User: The target is a bacterial HPt domain-containing protein: MSTEKIRVAIDPDLQDLIPGFLENRGKDLGKMREALLAEDLEILRSIGHSLKGVGGGYGFHRISEIGAAIETSAKAGDLDSITPQLDNLADYLERLEVVYE
The starting binder is a nanobody: QVQLVETGGGLVQPGGSLRLSCTASGFDFGFYAMNWVRQAPGKGLEWLSGIKAFTGRKYYADSVKGRFTISRDNAKNTLYLQMNSLQPDDTAVYFCAKSGGRGILVNLNAPGIIWGQGTQVTVSS

The predicted pose of the binder on its target:
């Protein structure tokens, strides 16, 4: 599949931390997928809130946006909206190309 | 230290099934695509399958498509290969592998590939 990369510039001093940081977002994605199957709105809200807060600290603003959307949907009980946001997060993480400037 | 350890190989009759596991340590497994590669006696390496880290998209060589299924459990740092309808030509040492970058292995001779020690699969009547 031909998919354009999403380039994000990050402080070079953080370089050693980035693979682990992004792996942890993949773990969050896994937990949210399990919570969605269990229809556990509180876990979805909590992880969405955490993603909203952590994405911006490193400059991954799209992670924060997706986190906020998941939190909002979970608060509203709107499970149907969460599936595409989890897919968006997975796609973003896969396409992400971190550059250090 | 970076390590990949394959298990689950063995002797199986034609038409049988095996499930291979590969446990990773020493690197952020869930960030990288992962691959299965085999080497039959007296032959070169053959790439079999790959799986993306976050989307979970799966890729297969034509020789195993429909018979083999790759999967991963990022919470357990483990890669799997379910092998069905095994035939004598599937006899090989099976390796899990990580490319030097994030993506699916495309060049088996590229530098930086991390290999496991391999697990022997023997299909014999």
């Amino acid at each position: 599949m031909s998919t354009e990369k999403i380039r994000v510039a990050i402080d070079p001093d953080l370089q050693d931390l980035i693979p682990g940081f992004l792996e942890n977002r993949g773990k969050d994605l896994g937990k949210m997928r399990e919570a969605l199957l269990a229809e556990d709105l509180e876990i979805l809200r909590s992880i969405g809130h955490s993603l909203k807060g952590v994405g911006g600290g490193y400059g991954f603003h799209r992670i924060s946006e997706i986190g906020a959307a998941i939190e909002t949907s979970a608060k509203a009980g709107d499970l149907d909206s969460i599936t595409p946001q989890l897919d968006n997060l997975a796609d973003y993480l896969e396409r992400l190309e971190v550059v250090y400037e | 230290q970076v390590q990949l350890v394959e298990t689950g190989g063995g002797l199986v009759q034609p038409g049988g099934s095996l499930r291979l596991s590969c446990t990773a340590s020493g690197f952020d497994f869930g960030f990288y695509a992962m691959n299965w590669v085999r080497q039959a006696p007296g032959k070169g390496l053959e790439w079999l399958s790959g799986i993306k880290a976050f989307t979970g998209r799966k890729y297969y060589a034509d020789s195993v498509k429909g018979r083999f299924t790759i999967s991963r459990d990022n919470a357990k740092n483990t890669l799997y290969l379910q092998m069905n309808s095994l035939q004598p030509d599937d006899t090989a040492v099976y390796f899990c592998a990580k490319s030097g970058g994030r993506g699916i292995l495309v060049n088996l001779n590229a530098p930086g590939i991390i290999w496991g020690q391999g697990t022997q699969v023997t299909v014999s009547s």
Where is the site?

Advisor: It is mostly helical, comprising the target's P19, G20, L22, E23, G26, L29, R33, A90, D91, L93 and E94, plus L96 on a strand. The structures and binding effects here are model predictions, so experiments might show something different. Numbering runs sequentially along each chain, without an antibody scheme. Each step is compared with the template, the best design so far, beginning with a nanobody that has no reliable pose.

User: What does F54->A in the binder's CDR2 do?

Advisor: The variant is predicted to bind more weakly, so F54 stays. Alanine removes an aromatic ring, but neither design is placed reliably enough for contacts to explain the loss.

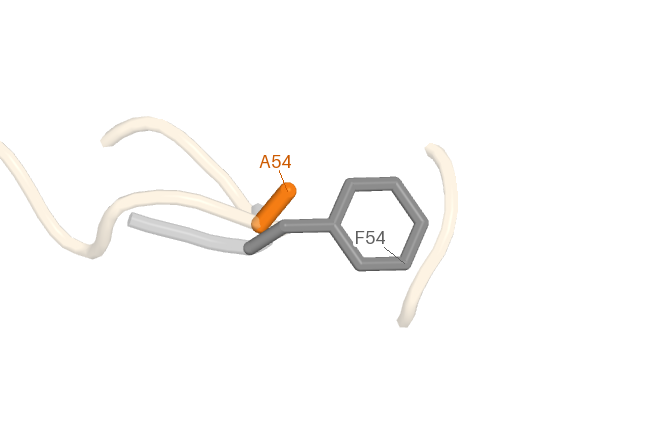
F54->A, with the old binder overlaid on the new pose, the old side chain gray and the new orange; target residues, blue in close-ups, are too distant to appear. Here and below, any dashes link polar atoms that lie close in one sampled model; the text follows the consensus of the predictions, so the two can differ.

User: And G30->H in CDR1?

Advisor: The predicted effect is negative, and the template keeps G30. Histidine adds bulk and restricts the backbone. Either might matter, though both poses are uncertain.

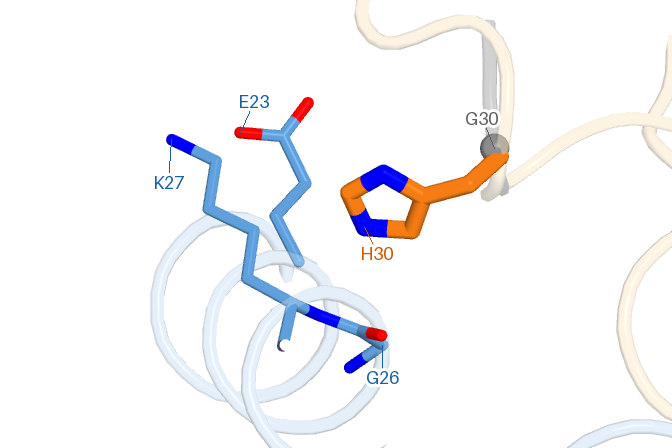
G30->H near the target's E23, G26 and K27, with the old binder overlaid on the new pose.

User: What about F54->L?

Advisor: This is predicted to be deleterious and is dropped. There is still no dependable pose, but leucine is also hydrophobic, which suggests that the size or flatness of phenylalanine matters.

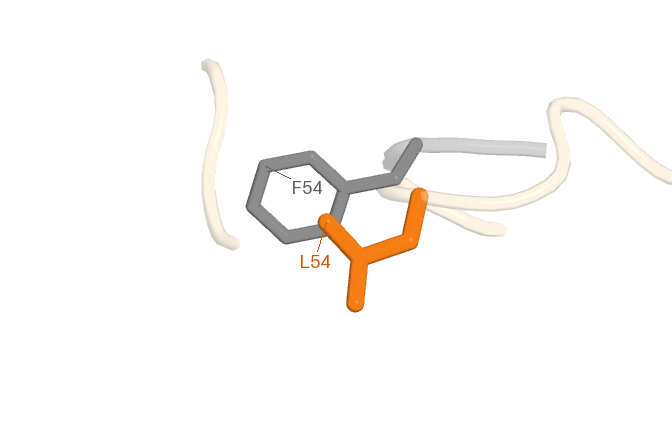
F54->L, with the old binder overlaid on the new pose and no target residue nearby.

User: How does K52->D in CDR2 fare?

Advisor: It is predicted to bind more tightly and becomes the template. The binder now has a credible pose, with D52 against the target's E94. That brings two negative charges together, which is normally unfavorable, so the contact does not explain the gain. The shorter side chain may suit the loop better.

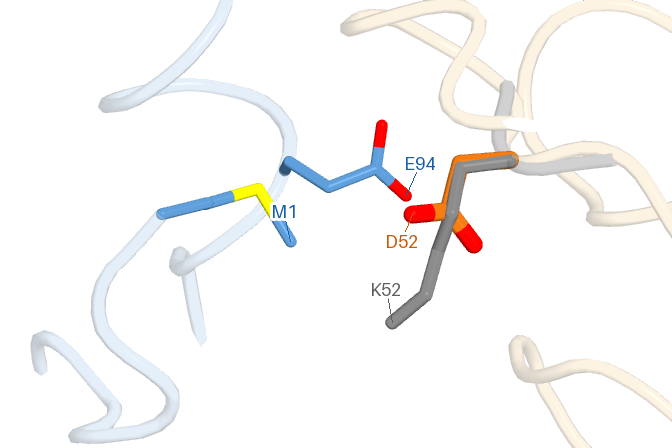
K52->D with the target's M1 and E94.

User: What happens with F31->L in CDR1?

Advisor: The modelled interaction gets weaker, so F31 remains. Its ring rests on the target's P19 and L22, whereas leucine lies against E23. Elsewhere, the binder's D28 leaves P19, its G30 loses a backbone hydrogen bond to E23, and its F54 leaves L22 while gaining a backbone hydrogen bond to the target's R33. The ring's fit on that hydrophobic patch probably helps position both loops.

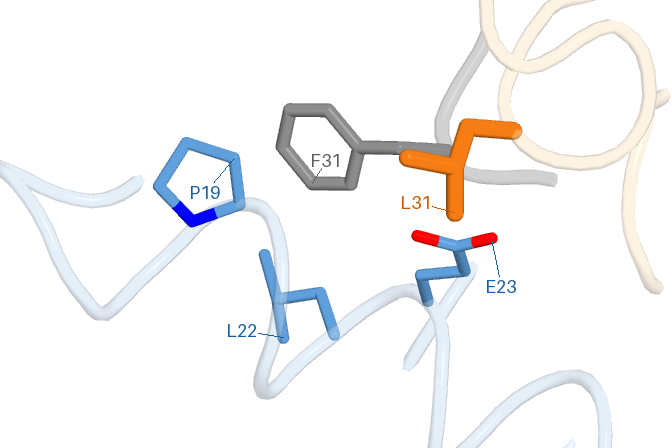
F31->L with the target's P19, L22 and E23.

User: And D28->L, in the same loop?

Advisor: The predicted effect is positive, and L28 joins D52 in the template. Aspartate lies against the target's P19, G20 and E23, with its charge near that of E23. Leucine still touches P19 and E23, plausibly relieving repulsion while offering a nonpolar surface to the proline ring. The gain comes even though the binder's F54 loses contact with the target's L22.

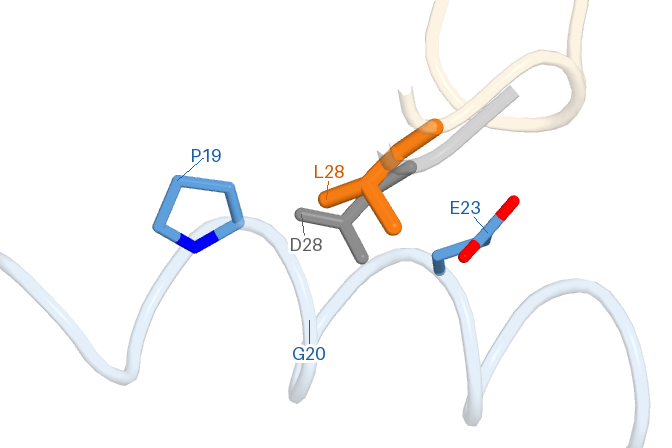
D28->L with the target's P19, G20 and E23.

User: What does G100->P do in CDR3?

Advisor: It is predicted to be neutral, and the template keeps glycine. Neither residue makes a lasting contact with the target, and the loop appears to tolerate a stiffer backbone here.

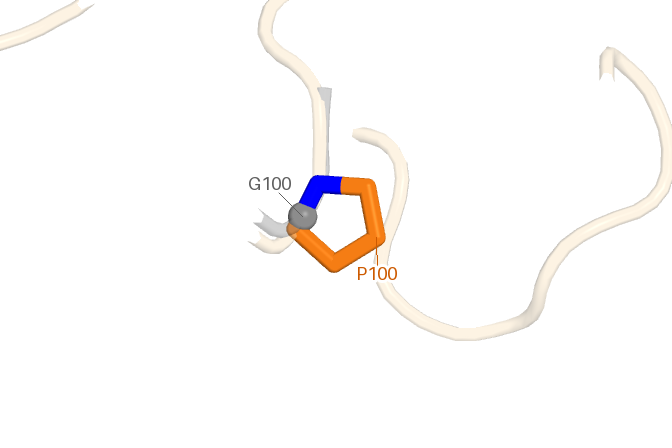
G100->P, with no target residue close enough to show.

User: What about G30->R?

Advisor: This variant is predicted to bind far more weakly and is set aside. In the template, the backbone of G30 hydrogen-bonds to the target's E23. Arginine could in principle pair with that glutamate, yet the binder no longer settles into a clear pose. The loop may need glycine's small size or flexibility.

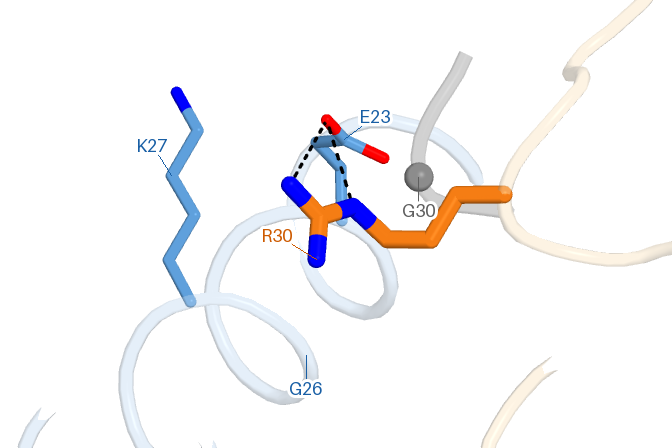
G30->R with the target's E23, G26 and K27.

User: How does R57->L in CDR2 turn out?

Advisor: The predicted effect is strongly negative, so R57 stays. Arginine only grazes the target's M1, yet with leucine the pose becomes unreliable. So slight a contact does not account for so large a loss. A role in loop shape or overall charge is possible.

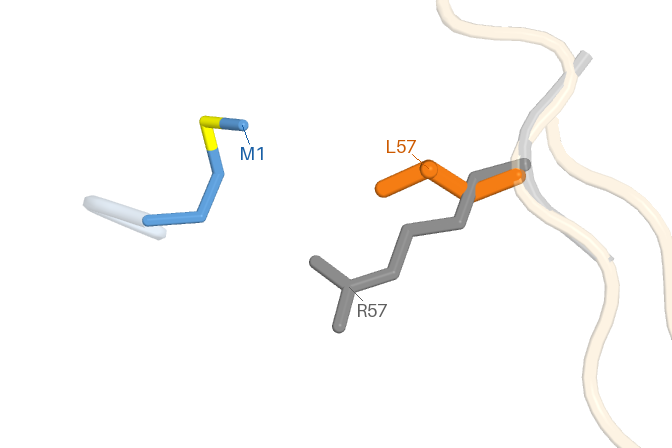
R57->L near the target's M1, with the variant overlaid on the template's pose.

User: And G30->Y?

Advisor: The modelled interaction gets weaker, and G30 is retained. In place of glycine's backbone bond to the target's E23, tyrosine hydrogen-bonds to the backbones of P19 and E23 and leans on E23. The binder's F54 also reaches the target's L29, and its R102 bonds to the backbone of E94. These added contacts leave the loss unexplained, but histidine, arginine and tyrosine together suggest that bulk at position 30 carries a cost.

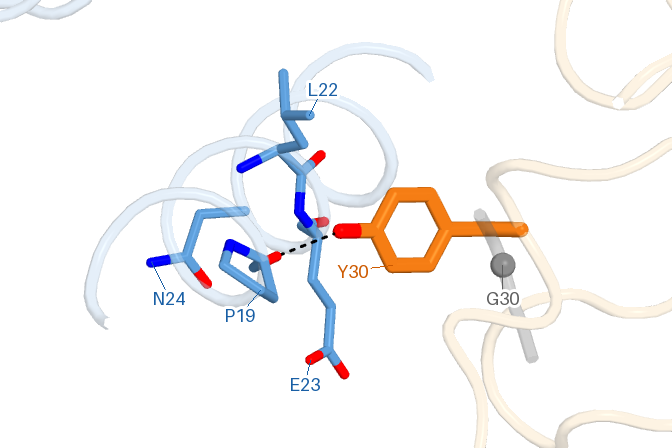
G30->Y with the target's P19, L22, E23 and N24.

User: What does A53->K in CDR2 do?

Advisor: It is predicted to be strongly deleterious and is not kept. The backbone of A53 hydrogen-bonds to the target's E94, while the lysine variant cannot be placed with confidence. A long side chain may disturb that close approach, despite its complementary charge.

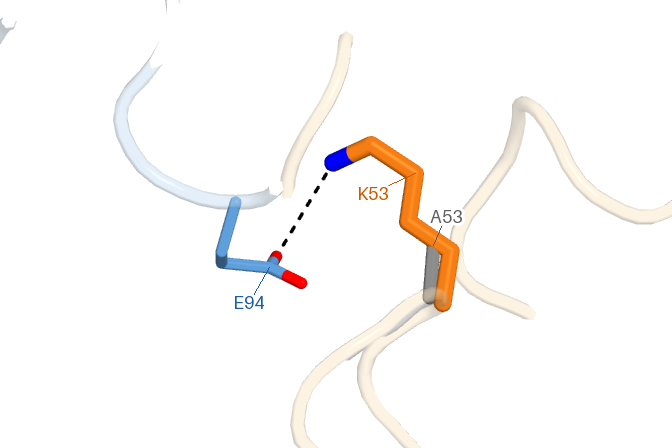
A53->K with the target's E94.

User: What about F31->K?

Advisor: The variant is predicted to bind much more weakly, leaving the template unchanged. F31 sits against the target's L22, and with lysine no trustworthy pose remains. A charged group is a poor partner for that nonpolar residue, and since leucine also falls short at position 31, the aromatic ring itself seems useful.

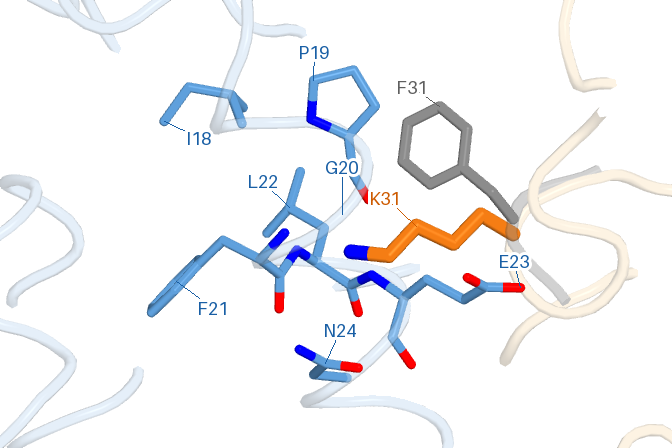
F31->K beside target residues I18 through N24, with the variant overlaid on the template's pose.

User: How does G56->L in CDR2 fare?

Advisor: The modelled interaction gets stronger, and the template now carries L28, D52 and L56. Glycine has no persistent target contact, whereas leucine rests against the target's R33, plausibly using the nonpolar stretch of the arginine side chain. The binder's F29 also gains a backbone hydrogen bond to the target's E23, so the benefit may extend to CDR1.

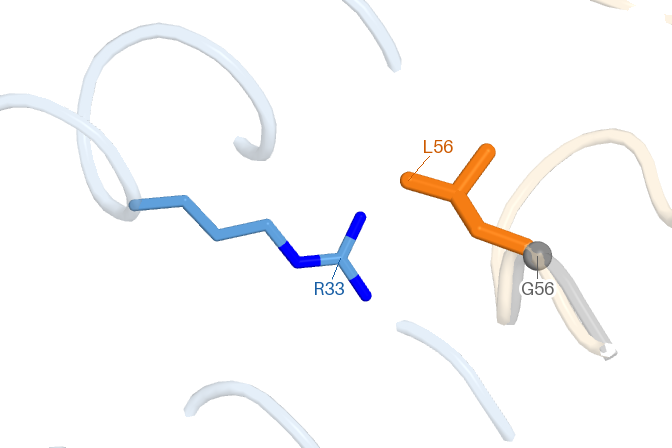
G56->L with the target's R33.

User: What happens with D52->K on this template?

Advisor: The predicted effect is negative, so D52 stays. Both residues touch the target's E94. Lysine removes the pairing of like charges but forms no salt bridge. Aspartate is thus preferred in two different backgrounds, for a reason the contacts do not reveal.

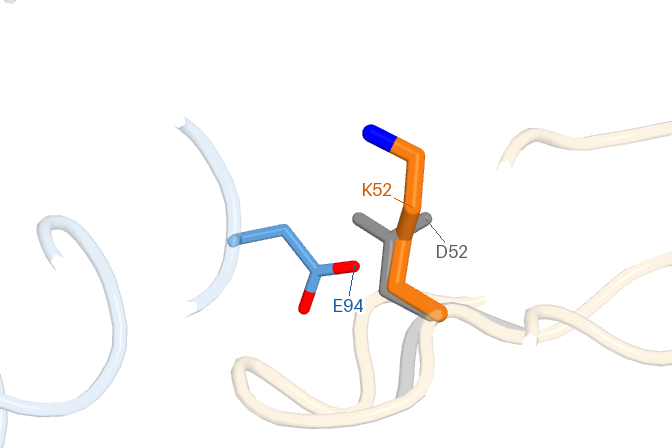
D52->K with the target's E94.

User: And A53->R?

Advisor: It is predicted to bind far more weakly, and A53 remains. Arginine makes a salt bridge with the target's E94 in place of alanine's backbone hydrogen bond. Meanwhile R102, in the binder's CDR3, loses its hydrogen bonds to the backbones of the target's L93 and L96. The new charge pair apparently cannot repay the disruption around it.

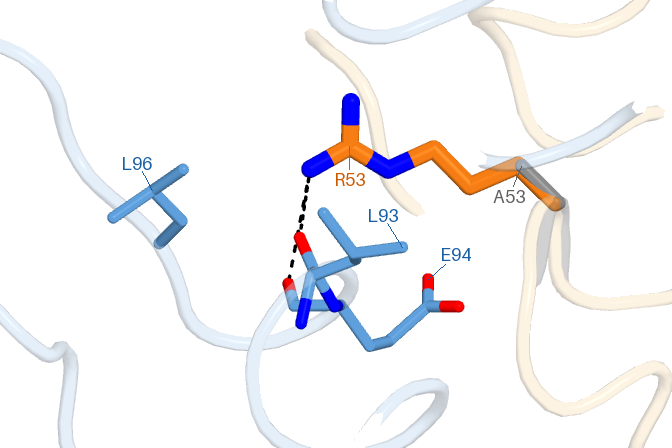
A53->R with the target's L93, E94 and L96.

User: What does F54->I do?

Advisor: This mutation is predicted to be strongly deleterious and is discarded. F54 nestles against the target's G26, A90, L93 and E94, and its backbone hydrogen-bonds to R33 and E94. With isoleucine, the pose is uncertain. The small G26 and A90 probably leave a hollow that a flat ring fills better than alanine, leucine or isoleucine can.

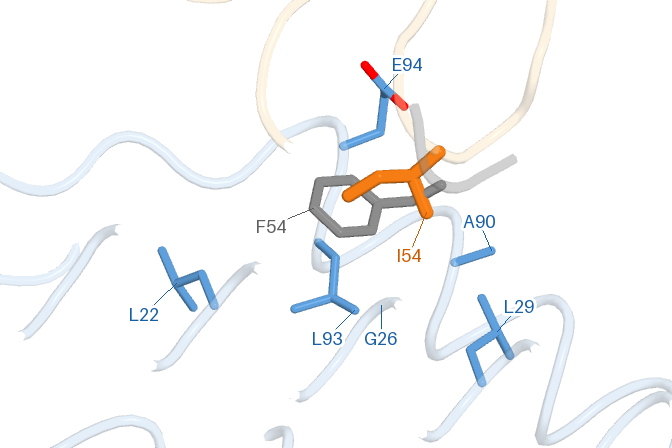
F54->I with the target's L22, G26, L29, A90, L93 and E94.

User: What about A53->Y?

Advisor: The modelled interaction gets much weaker, so the template keeps alanine. Tyrosine gives up the backbone bond to the target's E94, instead hydrogen-bonding to the backbones of E23 and K27 and lying against E23 and G26. The binder's F54 gains contact with the target's L29, but its F29 loses the bond to E23. As with lysine and arginine, a large side chain seems to unsettle the fit.

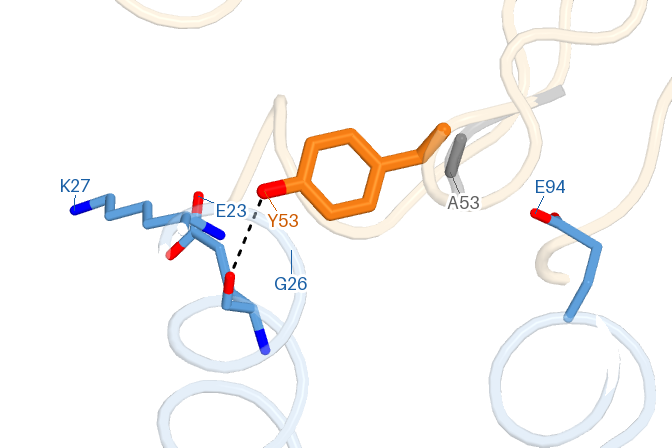
A53->Y with the target's E23, G26, K27 and E94.

User: Which design ranks highest overall?

Advisor: The one carrying D28->L + K52->D + G56->L: QVQLVETGGGLVQPGGSLRLSCTASGFLFGFYAMNWVRQAPGKGLEWLSGIDAFTLRKYYADSVKGRFTISRDNAKNTLYLQMNSLQPDDTAVYFCAKSGGRGILVNLNAPGIIWGQGTQVTVSS
It is predicted to bind far more tightly than the starting nanobody, with moderate confidence in the modelled interface.

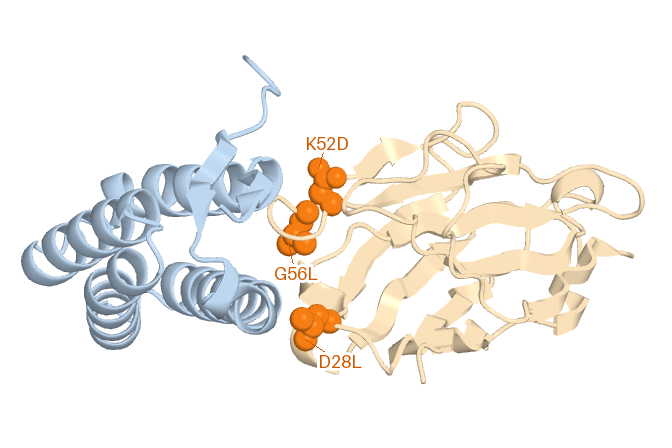
The whole final complex, with the target pale blue, the binder pale orange and the side chains that differ from the start as orange spheres.

User: What does this target want from a binder?

Advisor: The predictions favor an interface centered on CDR2. The binder's aromatic F54 sits among the target's G26, A90, L93 and E94, while the backbones of binder residues A53, F54 and T55 hydrogen-bond to E94. Around that ring, they favor a small alanine at 53, a leucine at 56 to meet the target's R33, and D52 and R57, although contacts explain neither of those two.

In CDR1, they favor a nonpolar L28 against the target's P19 and E23, an aromatic F31 on its L22, and glycine at 30, whose backbone joins that of F29 in bonding to E23. From CDR3, R102 reaches the target's backbone at L93 and L96, though no mutation tests it directly.

They disfavor bulk at binder positions 30 and 53, losing the rings at 31 and 54, and aspartate at 28. They also give no support for adding positive charges simply because the target's E23 and E94 are acidic: in these models, close fit and backbone hydrogen bonds appear to matter more.